# Substitutions in a minibinder against MraZ

A phenylalanine on a helix of the target, the transcriptional regulator MraZ from Verrucomicrobiota, marks this site. The surface around it includes other hydrophobic side chains, a polar stretch of helix and a strand with backbone available for pairing.

Target sequence: MSIFRHFRFGPLDRQLDTKGRISLPVDWRPPAEESFYLVKVKVFGVPGLRALTQGAFAKKLEDIEGLPDSTPRLRDQAKNMLFGATVEGNVSAQGKLTIPKALAEAHGMSLPGTVTLIGRGDSFEIFTPENATTLETAEAREREENSMINDVLNLS

Starting minibinder, 64 residues: SRRRARRFVYRFRDSDTGNTLYLEFYIDEDGDLFAPPPLFRPYLNDEQRRAYDRALAEVERRRR

The predicted pose of the binder on its target:
């Protein structure tokens, strides 16, 4: 079993408590003593939060630095946008991730309330249940609009 | 402040690039700080790093 690859495609509902804490599945928790980063994102236009490990965040910065040299102003802008969208946090010894109240409320999350977690490998996303459903619909539409890709995958 | 959850936003326009850096910090009701990623601060240029350090110092002063 991969130590970081026990994900399911589809929503996994969790309770967000009055202090903005969510109990994470054991397999989703960061390595001990490492930071965990909350990034404000939009996926197919649907607002949410993305939780990244230290390595996943470093990879995003490395990807930005690898953009063509002819775009140094745009590389700096992308880096600034990533920093501006991100706060560092920790997962408690009990496996609870804290979302700051103001950040959760800005994304329509109630404290207390239910959120939907979507695993993405070395990261996961946090949505309201309503937005997770919207995201699923948008993803389904994208697959239909890219029928050539689907045809290739099915034929081989 | 004492036990209030607080959000701090700092905005810095870089003179070299003209780009704007926004830095958002949160302090929860338990006093825990949520800051832009300090471990990755070296990816900022010199002006941006100084802006980050000034913002963090101010937030830490207000945290106490």
């Amino acid at each position: 079993m991969s130590i970081f690859r026990h994900f399911r495609f589809g929503p996994l509902d969790r309770q967000l408590d009055t202090k903005g804490r969510i109990s994470l599945p054991v397999d989703w928790r960061p390595p001990a003593e490492e930071s965990f980063y909350l990034v404000k994102v939009k996926v197919f236009g649907v607002p949410g939060l993305r939780a990244l490990t230290q390595g996943a965040f470093a990879k995003k910065l490395e990807d930005i630095e690898g953009l063509p040299d002819s775009t140094p102003r745009l590389r700096d802008q992308a880096k600034n946008m990533l920093f501006g969208a991100t706060v560092e946090g920790n997962v408690s010894a009990q496996g609870k991730l804290t979302i700051p109240k103001a950040l959760a409320e800005a994304h329509g999350m109630s404290l207390p309330g239910t959120v939907t977690l979507i695993g993405r490998g070395d990261s996961f996303e946090i949505f309201t249940p309503e937005n997770a459903t919207t995201l699923e619909t948008a993803e389904a539409r994208e697959r239909e609009e890219n029928s050539m890709i689907n045809d290739v995958l099915n034929l081989s | 402040s004492r036990r209030r959850a607080r959000r701090f936003v700092y905005r810095f326009r870089d003179s070299d690039t003209g780009n704007t850096l926004y830095l958002e910090f949160y302090i929860d009701e338990d006093g825990d700080l949520f800051a832009p990623p300090p471990l990755f601060r070296p990816y900022l240029n010199d002006e941006q790093r100084r802006a980050y350090d000034r913002a963090l110092a101010e937030v830490e002063r207000r945290r106490r």

All structures and binding effects described here are computed, and none has been measured.

That phenylalanine is Phe83, and the binder initially meets it with Pro37 and Leu44. Binder Phe40 lies among target Tyr37, Phe57 and Leu61, while binder Tyr26 and Phe34 flank target Pro100. Each trial makes substitutions in the template, meaning the best design so far, and is judged against it.

## Trial 1: N19Q/F34Q/P36T/Q48H

N19Q/F34Q/P36T/Q48H is predicted to bind much more weakly. The variant cannot be placed reliably, so only the old contacts offer clues. Binder Phe34 covers target Thr98 and Pro100, while Asn19 and Gln48 both hydrogen-bond to target Asp76. Losing the aromatic ring is a plausible cost, though any of the four substitutions could contribute.

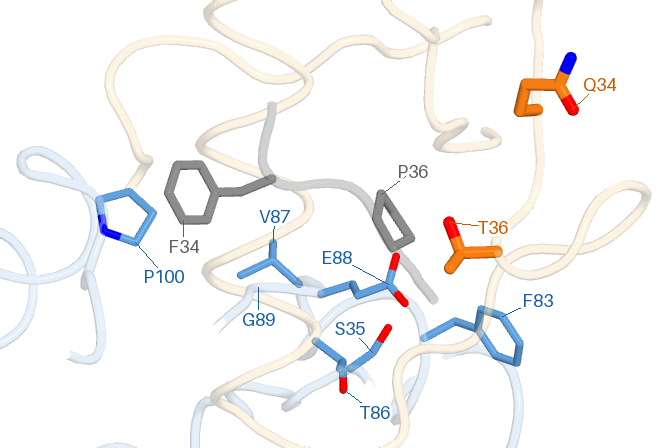
F34Q/P36T laid onto the template's pose, with old side chains gray, new ones orange, and target residues including Val87, Glu88 and Pro100 blue. Here and below, any dashes link polar atoms that lie close in one sampled model; some don't hold up in repeat predictions, and the text doesn't count them.

## Trial 2: R2D/D32A/L44M/N45S

R2D/D32A/L44M/N45S is computed to be strongly unfavorable. Binder Met44 keeps leucine's contact with target Phe83 but loses Lys79, and Ser45 gives up light contacts with target Asp76 and Lys79. Positions 2 and 32 gain only glancing contacts. Binder Asn19 also loses its bond to the target Arg73 backbone, suggesting a looser hold along the polar helix.

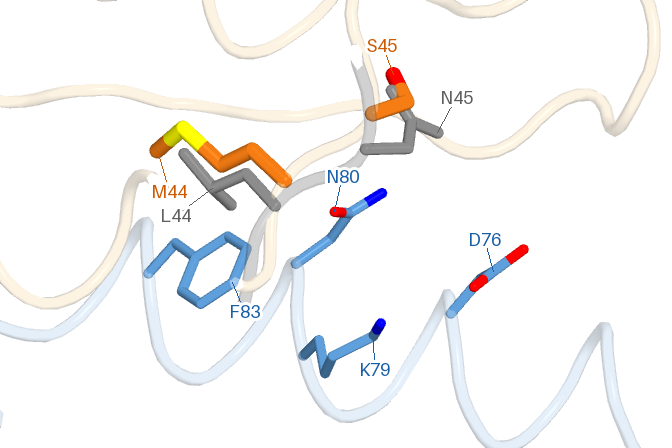
L44M/N45S beside target Asp76, Lys79, Asn80 and Phe83.

## Trial 3: A5P/A51F

By the score, A5P/A51F is far inferior. Neither alanine has a steady target contact; the new Pro5 reaches target Lys101, while Phe51 finds no partner. Elsewhere the binder gains contacts with target Phe83 but loses packing against Gln54 and Glu88. The substitutions may act indirectly, by changing how the binder folds or sits.

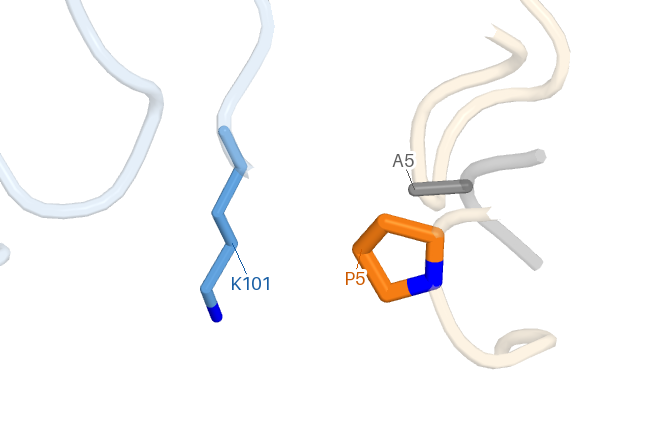
A5P beside target Lys101.

## Trial 4: Y22Q/F40R

Y22Q/F40R is predicted to weaken binding greatly, and no dependable complex emerges. In the template, binder Tyr22 only grazes target Phe83 and Gly84, whereas Phe40 nestles among target Tyr37, Gln54, Phe57, Ala58 and Leu61. Burying a charge in that largely hydrophobic patch is the likelier problem.

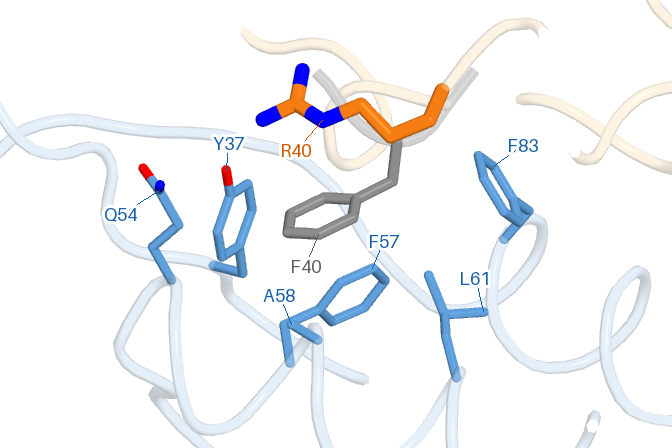
F40R laid onto the template's pose among target Tyr37, Phe57, Leu61 and Phe83.

## Trial 5: E24Y/Y43R

With E24Y/Y43R, the design is predicted to bind far more weakly, and its placement is uncertain. Tyrosine cannot reproduce binder Glu24's salt bridge to target Lys40. Arginine at 43 removes a ring that rests against target Leu61 and Glu65, and brings positive charge near Lys79. Either could be costly.

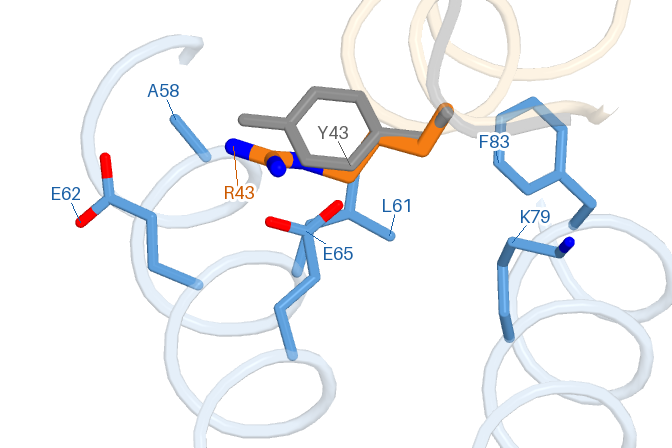
Y43R laid onto the template's pose near target Leu61, Glu65 and Lys79.

## Trial 6: T20I/Y43F

T20I/Y43F leaves predicted binding about the same, so the template stays. Binder Phe43 preserves tyrosine's contacts with target Leu61 and Glu65 and the backbone hydrogen bond to Lys79, suggesting that the hydroxyl adds little here. Binder Ile20, like threonine, only brushes target Asn80.

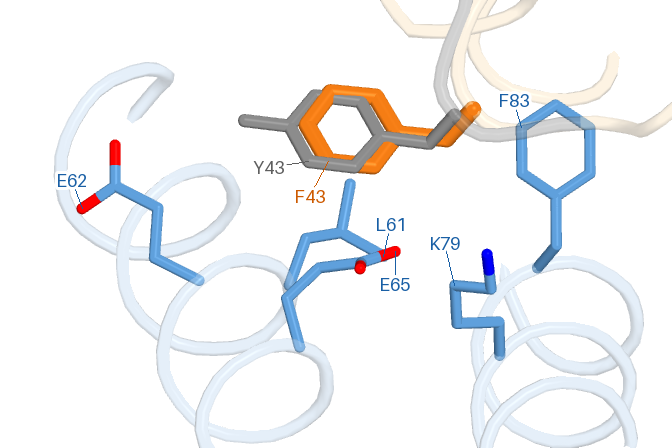
Y43F beside target Leu61, Glu65 and Lys79.

## Trial 7: L33V/F34V

L33V/F34V is computed to be highly unfavorable, with no reliable binding geometry. Binder Leu33 has no lasting target contact, though it may support the fold. At 34, valine remains hydrophobic but is probably too short to cover target Thr98 and Pro100 as phenylalanine does.

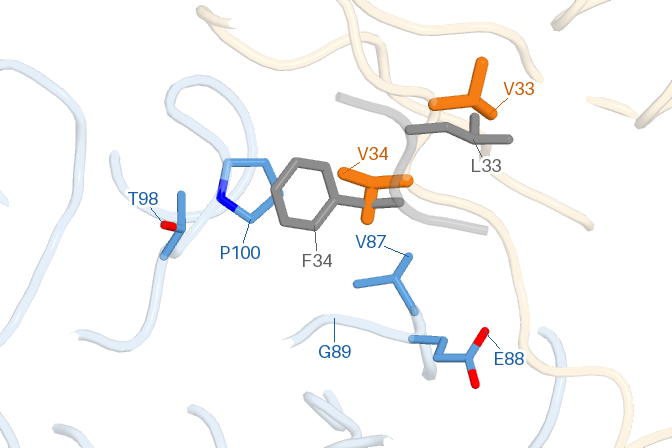
L33V/F34V laid onto the template's pose near target Val87, Thr98 and Pro100.

## Trial 8: D14F/L33Y

D14F/L33Y is markedly inferior by the score. Replacing binder Asp14 removes a like charge near target Asp76, which might seem helpful, but neither new ring engages the target. Binder Phe40 loses target Tyr37 and Gln54, while Asp28 and Asp30 pick up target Lys101. Those peripheral gains apparently do not compensate.

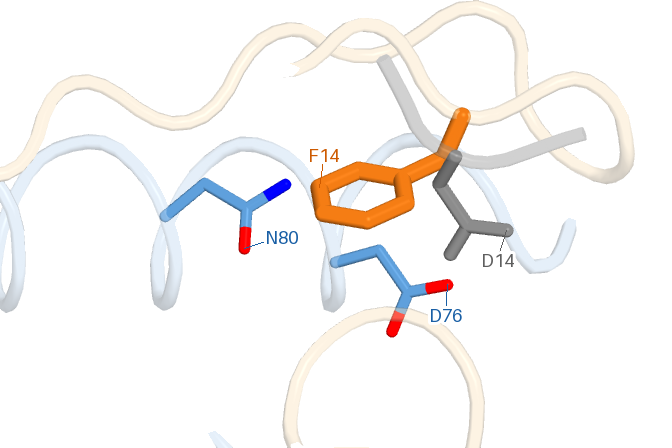
D14F near target Asp76 and Asn80.

## Trial 9: F34W/Q48Y

F34W/Q48Y is predicted to weaken binding sharply and gives no trustworthy pose. Tryptophan may be too bulky for the space beside target Thr98 and Pro100. Tyrosine, meanwhile, is unlikely to reproduce binder Gln48's hydrogen bonds to target Asp76, Lys79 and Asn80. The two effects cannot be separated.

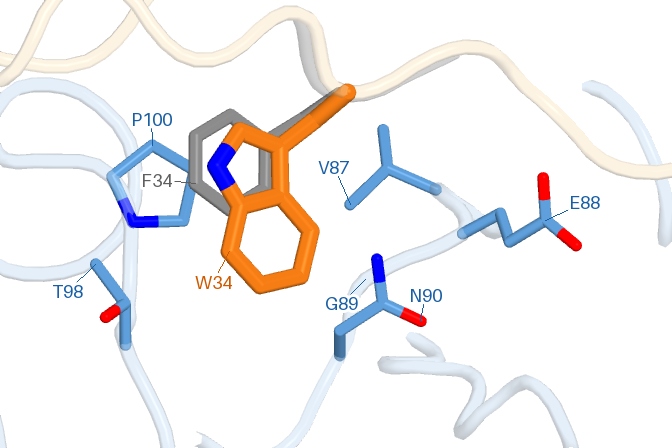
F34W laid onto the template's pose near target Glu88, Thr98 and Pro100.

## Trial 10: L39S/F40M/P42R/L44M

L39S/F40M/P42R/L44M is predicted to bind more tightly and becomes the template. Binder Ser39 trades leucine's contact with target Gln54 for a hydrogen bond to Tyr37. Binder Met40 keeps target Tyr37 and Phe57 but exchanges Gln54, Ala58 and Leu61 for Phe83 and Thr86. Binder Met44 and Leu21 also meet Phe83, while Arg42 merely skims target Gln54.

In this template, binder Tyr43 lies against target Phe57, Ala58, Leu61 and Phe83, taking over some of Phe40's former partners. Flexible methionine may let the whole hydrophobic cluster settle better, although no single substitution can take the credit.

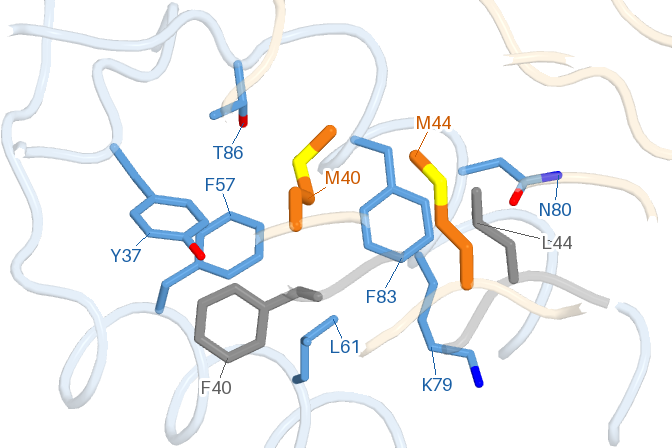
F40M/L44M among target Tyr37, Phe57, Phe83 and Thr86.

## Trial 11: R7K/N19S

R7K/N19S is computed to be roughly neutral and is not kept. Binder Lys7 still places a positive charge near target Lys40. Binder Ser19 retains contact with target Gln77 but loses asparagine's hydrogen bonds to Arg73 and Asp76. These bonds may be worth little because water can replace them.

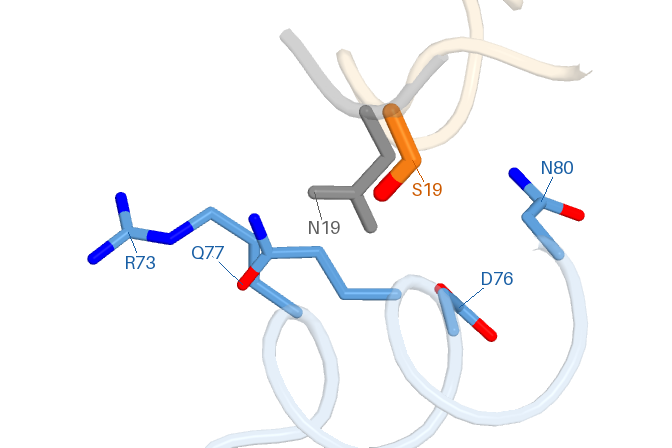
N19S beside target Arg73, Asp76 and Gln77.

## Trial 12: A35L/Y43E

The A35L/Y43E variant is predicted to bind much more weakly, and its pose is unresolved. Binder Ala35 pairs with target Glu88 through backbone atoms, which leucine could also do. Suspicion falls more heavily on Glu43, which puts a carboxylate where a ring meets target Phe57, Ala58, Leu61 and Phe83.

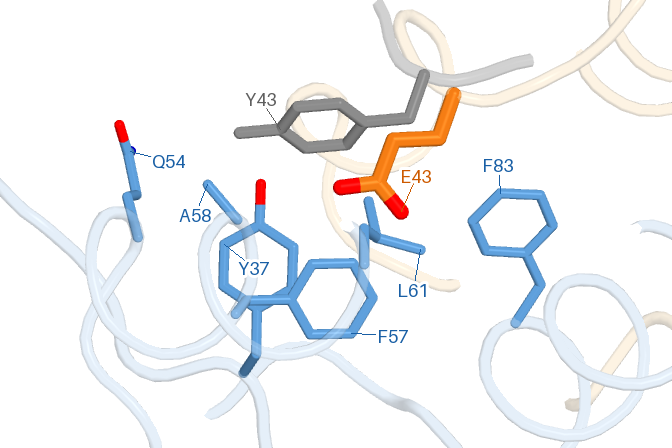
Y43E laid onto the template's pose among target Phe57, Ala58, Leu61 and Phe83.

## Trial 13: E24N/Y26D

E24N/Y26D is computed to be very unfavorable. Binder Asn24 swaps the salt bridge with target Lys40 for a hydrogen bond to the Gly84 backbone. Binder Tyr26 spans target Val87, Pro100, Ala102 and Leu103, whereas aspartate scarcely reaches Ala102. Uncovering that nonpolar surface probably compounds the loss of the charge pair.

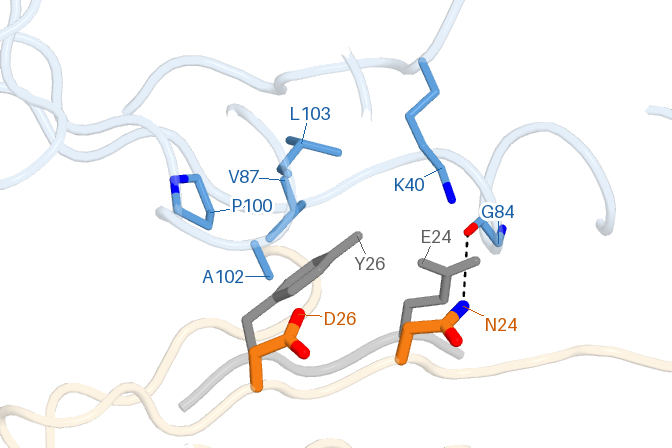
E24N/Y26D near target Lys40, Val87, Pro100 and Ala102.

## Trial 14: G18D/Q48I

By the score, G18D/Q48I is greatly inferior. Binder Asp18 gains a salt bridge to target Arg73, but Ile48 loses glutamine's hydrogen bond to target Asn80. The contacts alone hardly explain so large an effect; glycine may permit a backbone shape that aspartate strains.

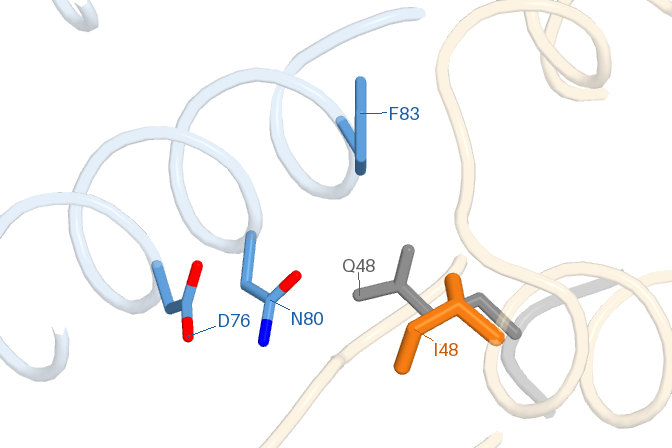
Q48I near target Asp76, Asn80 and Phe83.

## Trial 15: N19V/E29Y/F34Y/A35L

N19V/E29Y/F34Y/A35L is predicted to weaken binding. Binder Val19 replaces hydrogen bonds with packing along the target's polar helix. Binder Tyr29 still touches target Lys101 but forfeits the salt bridge, and Asp30 switches from target Lys19 to Lys101. Tyr34 and Leu35 preserve their predecessors' contacts, so the altered polar interactions are a plausible cause.

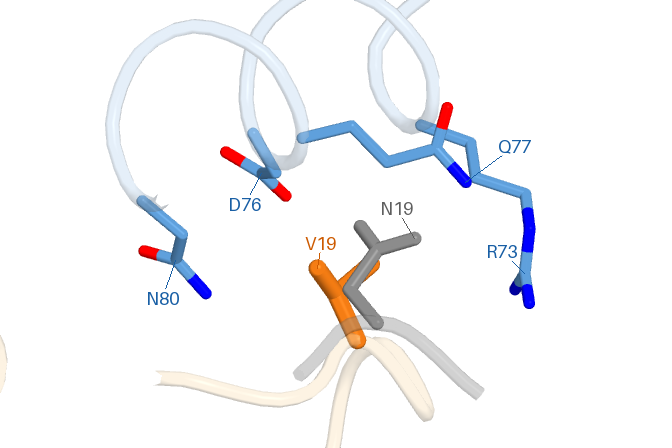
N19V beside target Arg73, Asp76, Gln77 and Asn80.

## Trial 16: Y22N/Y43F

Y22N/Y43F is predicted to strengthen binding, and both substitutions join the template. Binder Phe43 keeps target Phe57, Ala58, Leu61 and Phe83 and adds Tyr37 and Gln54. Binder Asn22 retains only a faint contact with target Gly84.

Y43F was part of a neutral pair in trial 6, when the ring lay near target Glu65. Shedding the hydroxyl may matter more in its present, more hydrophobic setting, but Y22N could also account for the gain.

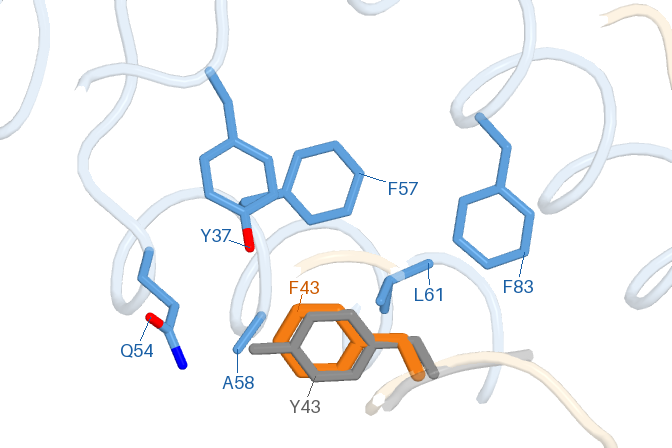
Y43F among target Tyr37, Gln54, Phe57, Leu61 and Phe83.

## Trial 17: N19A/V59A

With N19A/V59A, predicted binding is essentially unchanged, and the template stands. Binder Ala19 rests against target Asp76 and gives up the hydrogen bonds to Arg73, again suggesting that they are dispensable. Position 59 makes no steady target contact with either side chain.

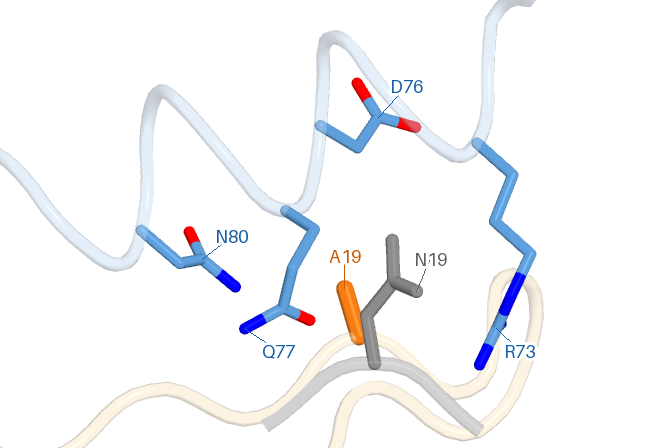
N19A beside target Arg73, Asp76 and Gln77.

## Trial 18: E24H/P36L/P37V/R42H

E24H/P36L/P37V/R42H is predicted to bind far more weakly and cannot be positioned with confidence. It removes binder Glu24, the partner of target Lys40, and Pro37, which fits against target Tyr37, Thr86, Val87 and Glu88. Binder Pro36 and Arg42 make only light contacts, but replacing both prolines may loosen the loop leading into the hydrophobic cluster.

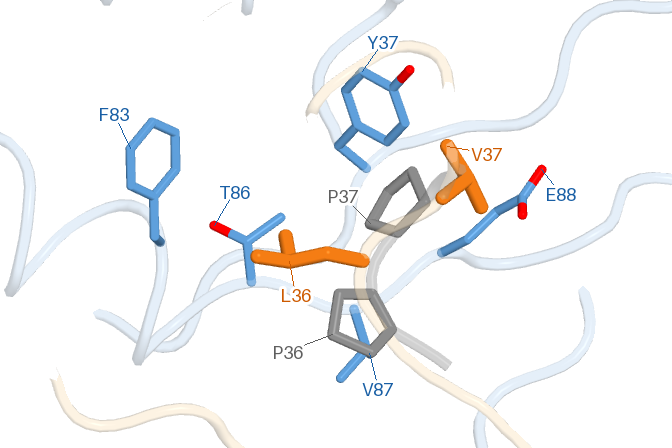
P36L/P37V laid onto the template's pose near target Tyr37, Thr86, Val87 and Glu88.

## The final design

The best design comes from trial 16. It carries Y22N/L39S/F40M/P42R/Y43F/L44M and is predicted to bind more tightly than the start, with a confidently modelled interface.

Final sequence: SRRRARRFVYRFRDSDTGNTLNLEFYIDEDGDLFAPPPSMRRFMNDEQRRAYDRALAEVERRRR

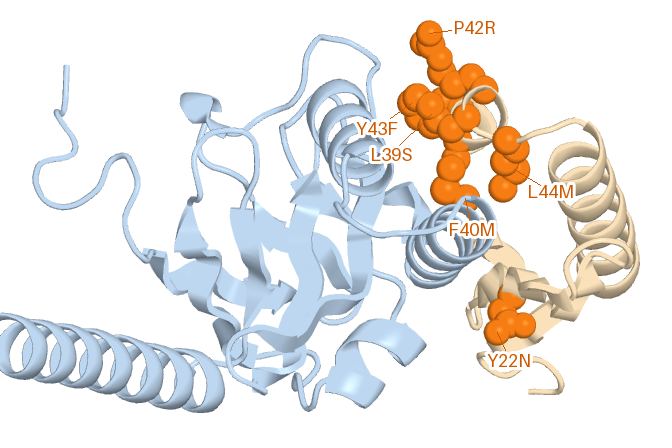
The final complex, with the target pale blue, the binder pale orange and side chains that differ from the start as orange spheres.

## What MraZ wants from a binder

The predictions favor nonpolar side chains over target Tyr37, Phe57, Leu61 and Phe83, supplied here by binder Leu21, Pro37, Met40, Phe43 and Met44, with Ser39 hydrogen-bonding to Tyr37. Around target Pro100, they favor aromatic rings at binder 26 and 34, next to the backbone pairing of binder 35 with target Glu88.

Among polar contacts, they support keeping binder Glu24 opposite target Lys40 and Gln48 opposite target Asn80, whereas binder 19 tolerates serine or alanine. Because substitutions always come in groups, these preferences remain inferences. With that caution, the predictions argue against charge at binder 40 or 43, aspartate at 26, a much smaller or larger side chain at 34, and replacing the prolines at 36 and 37.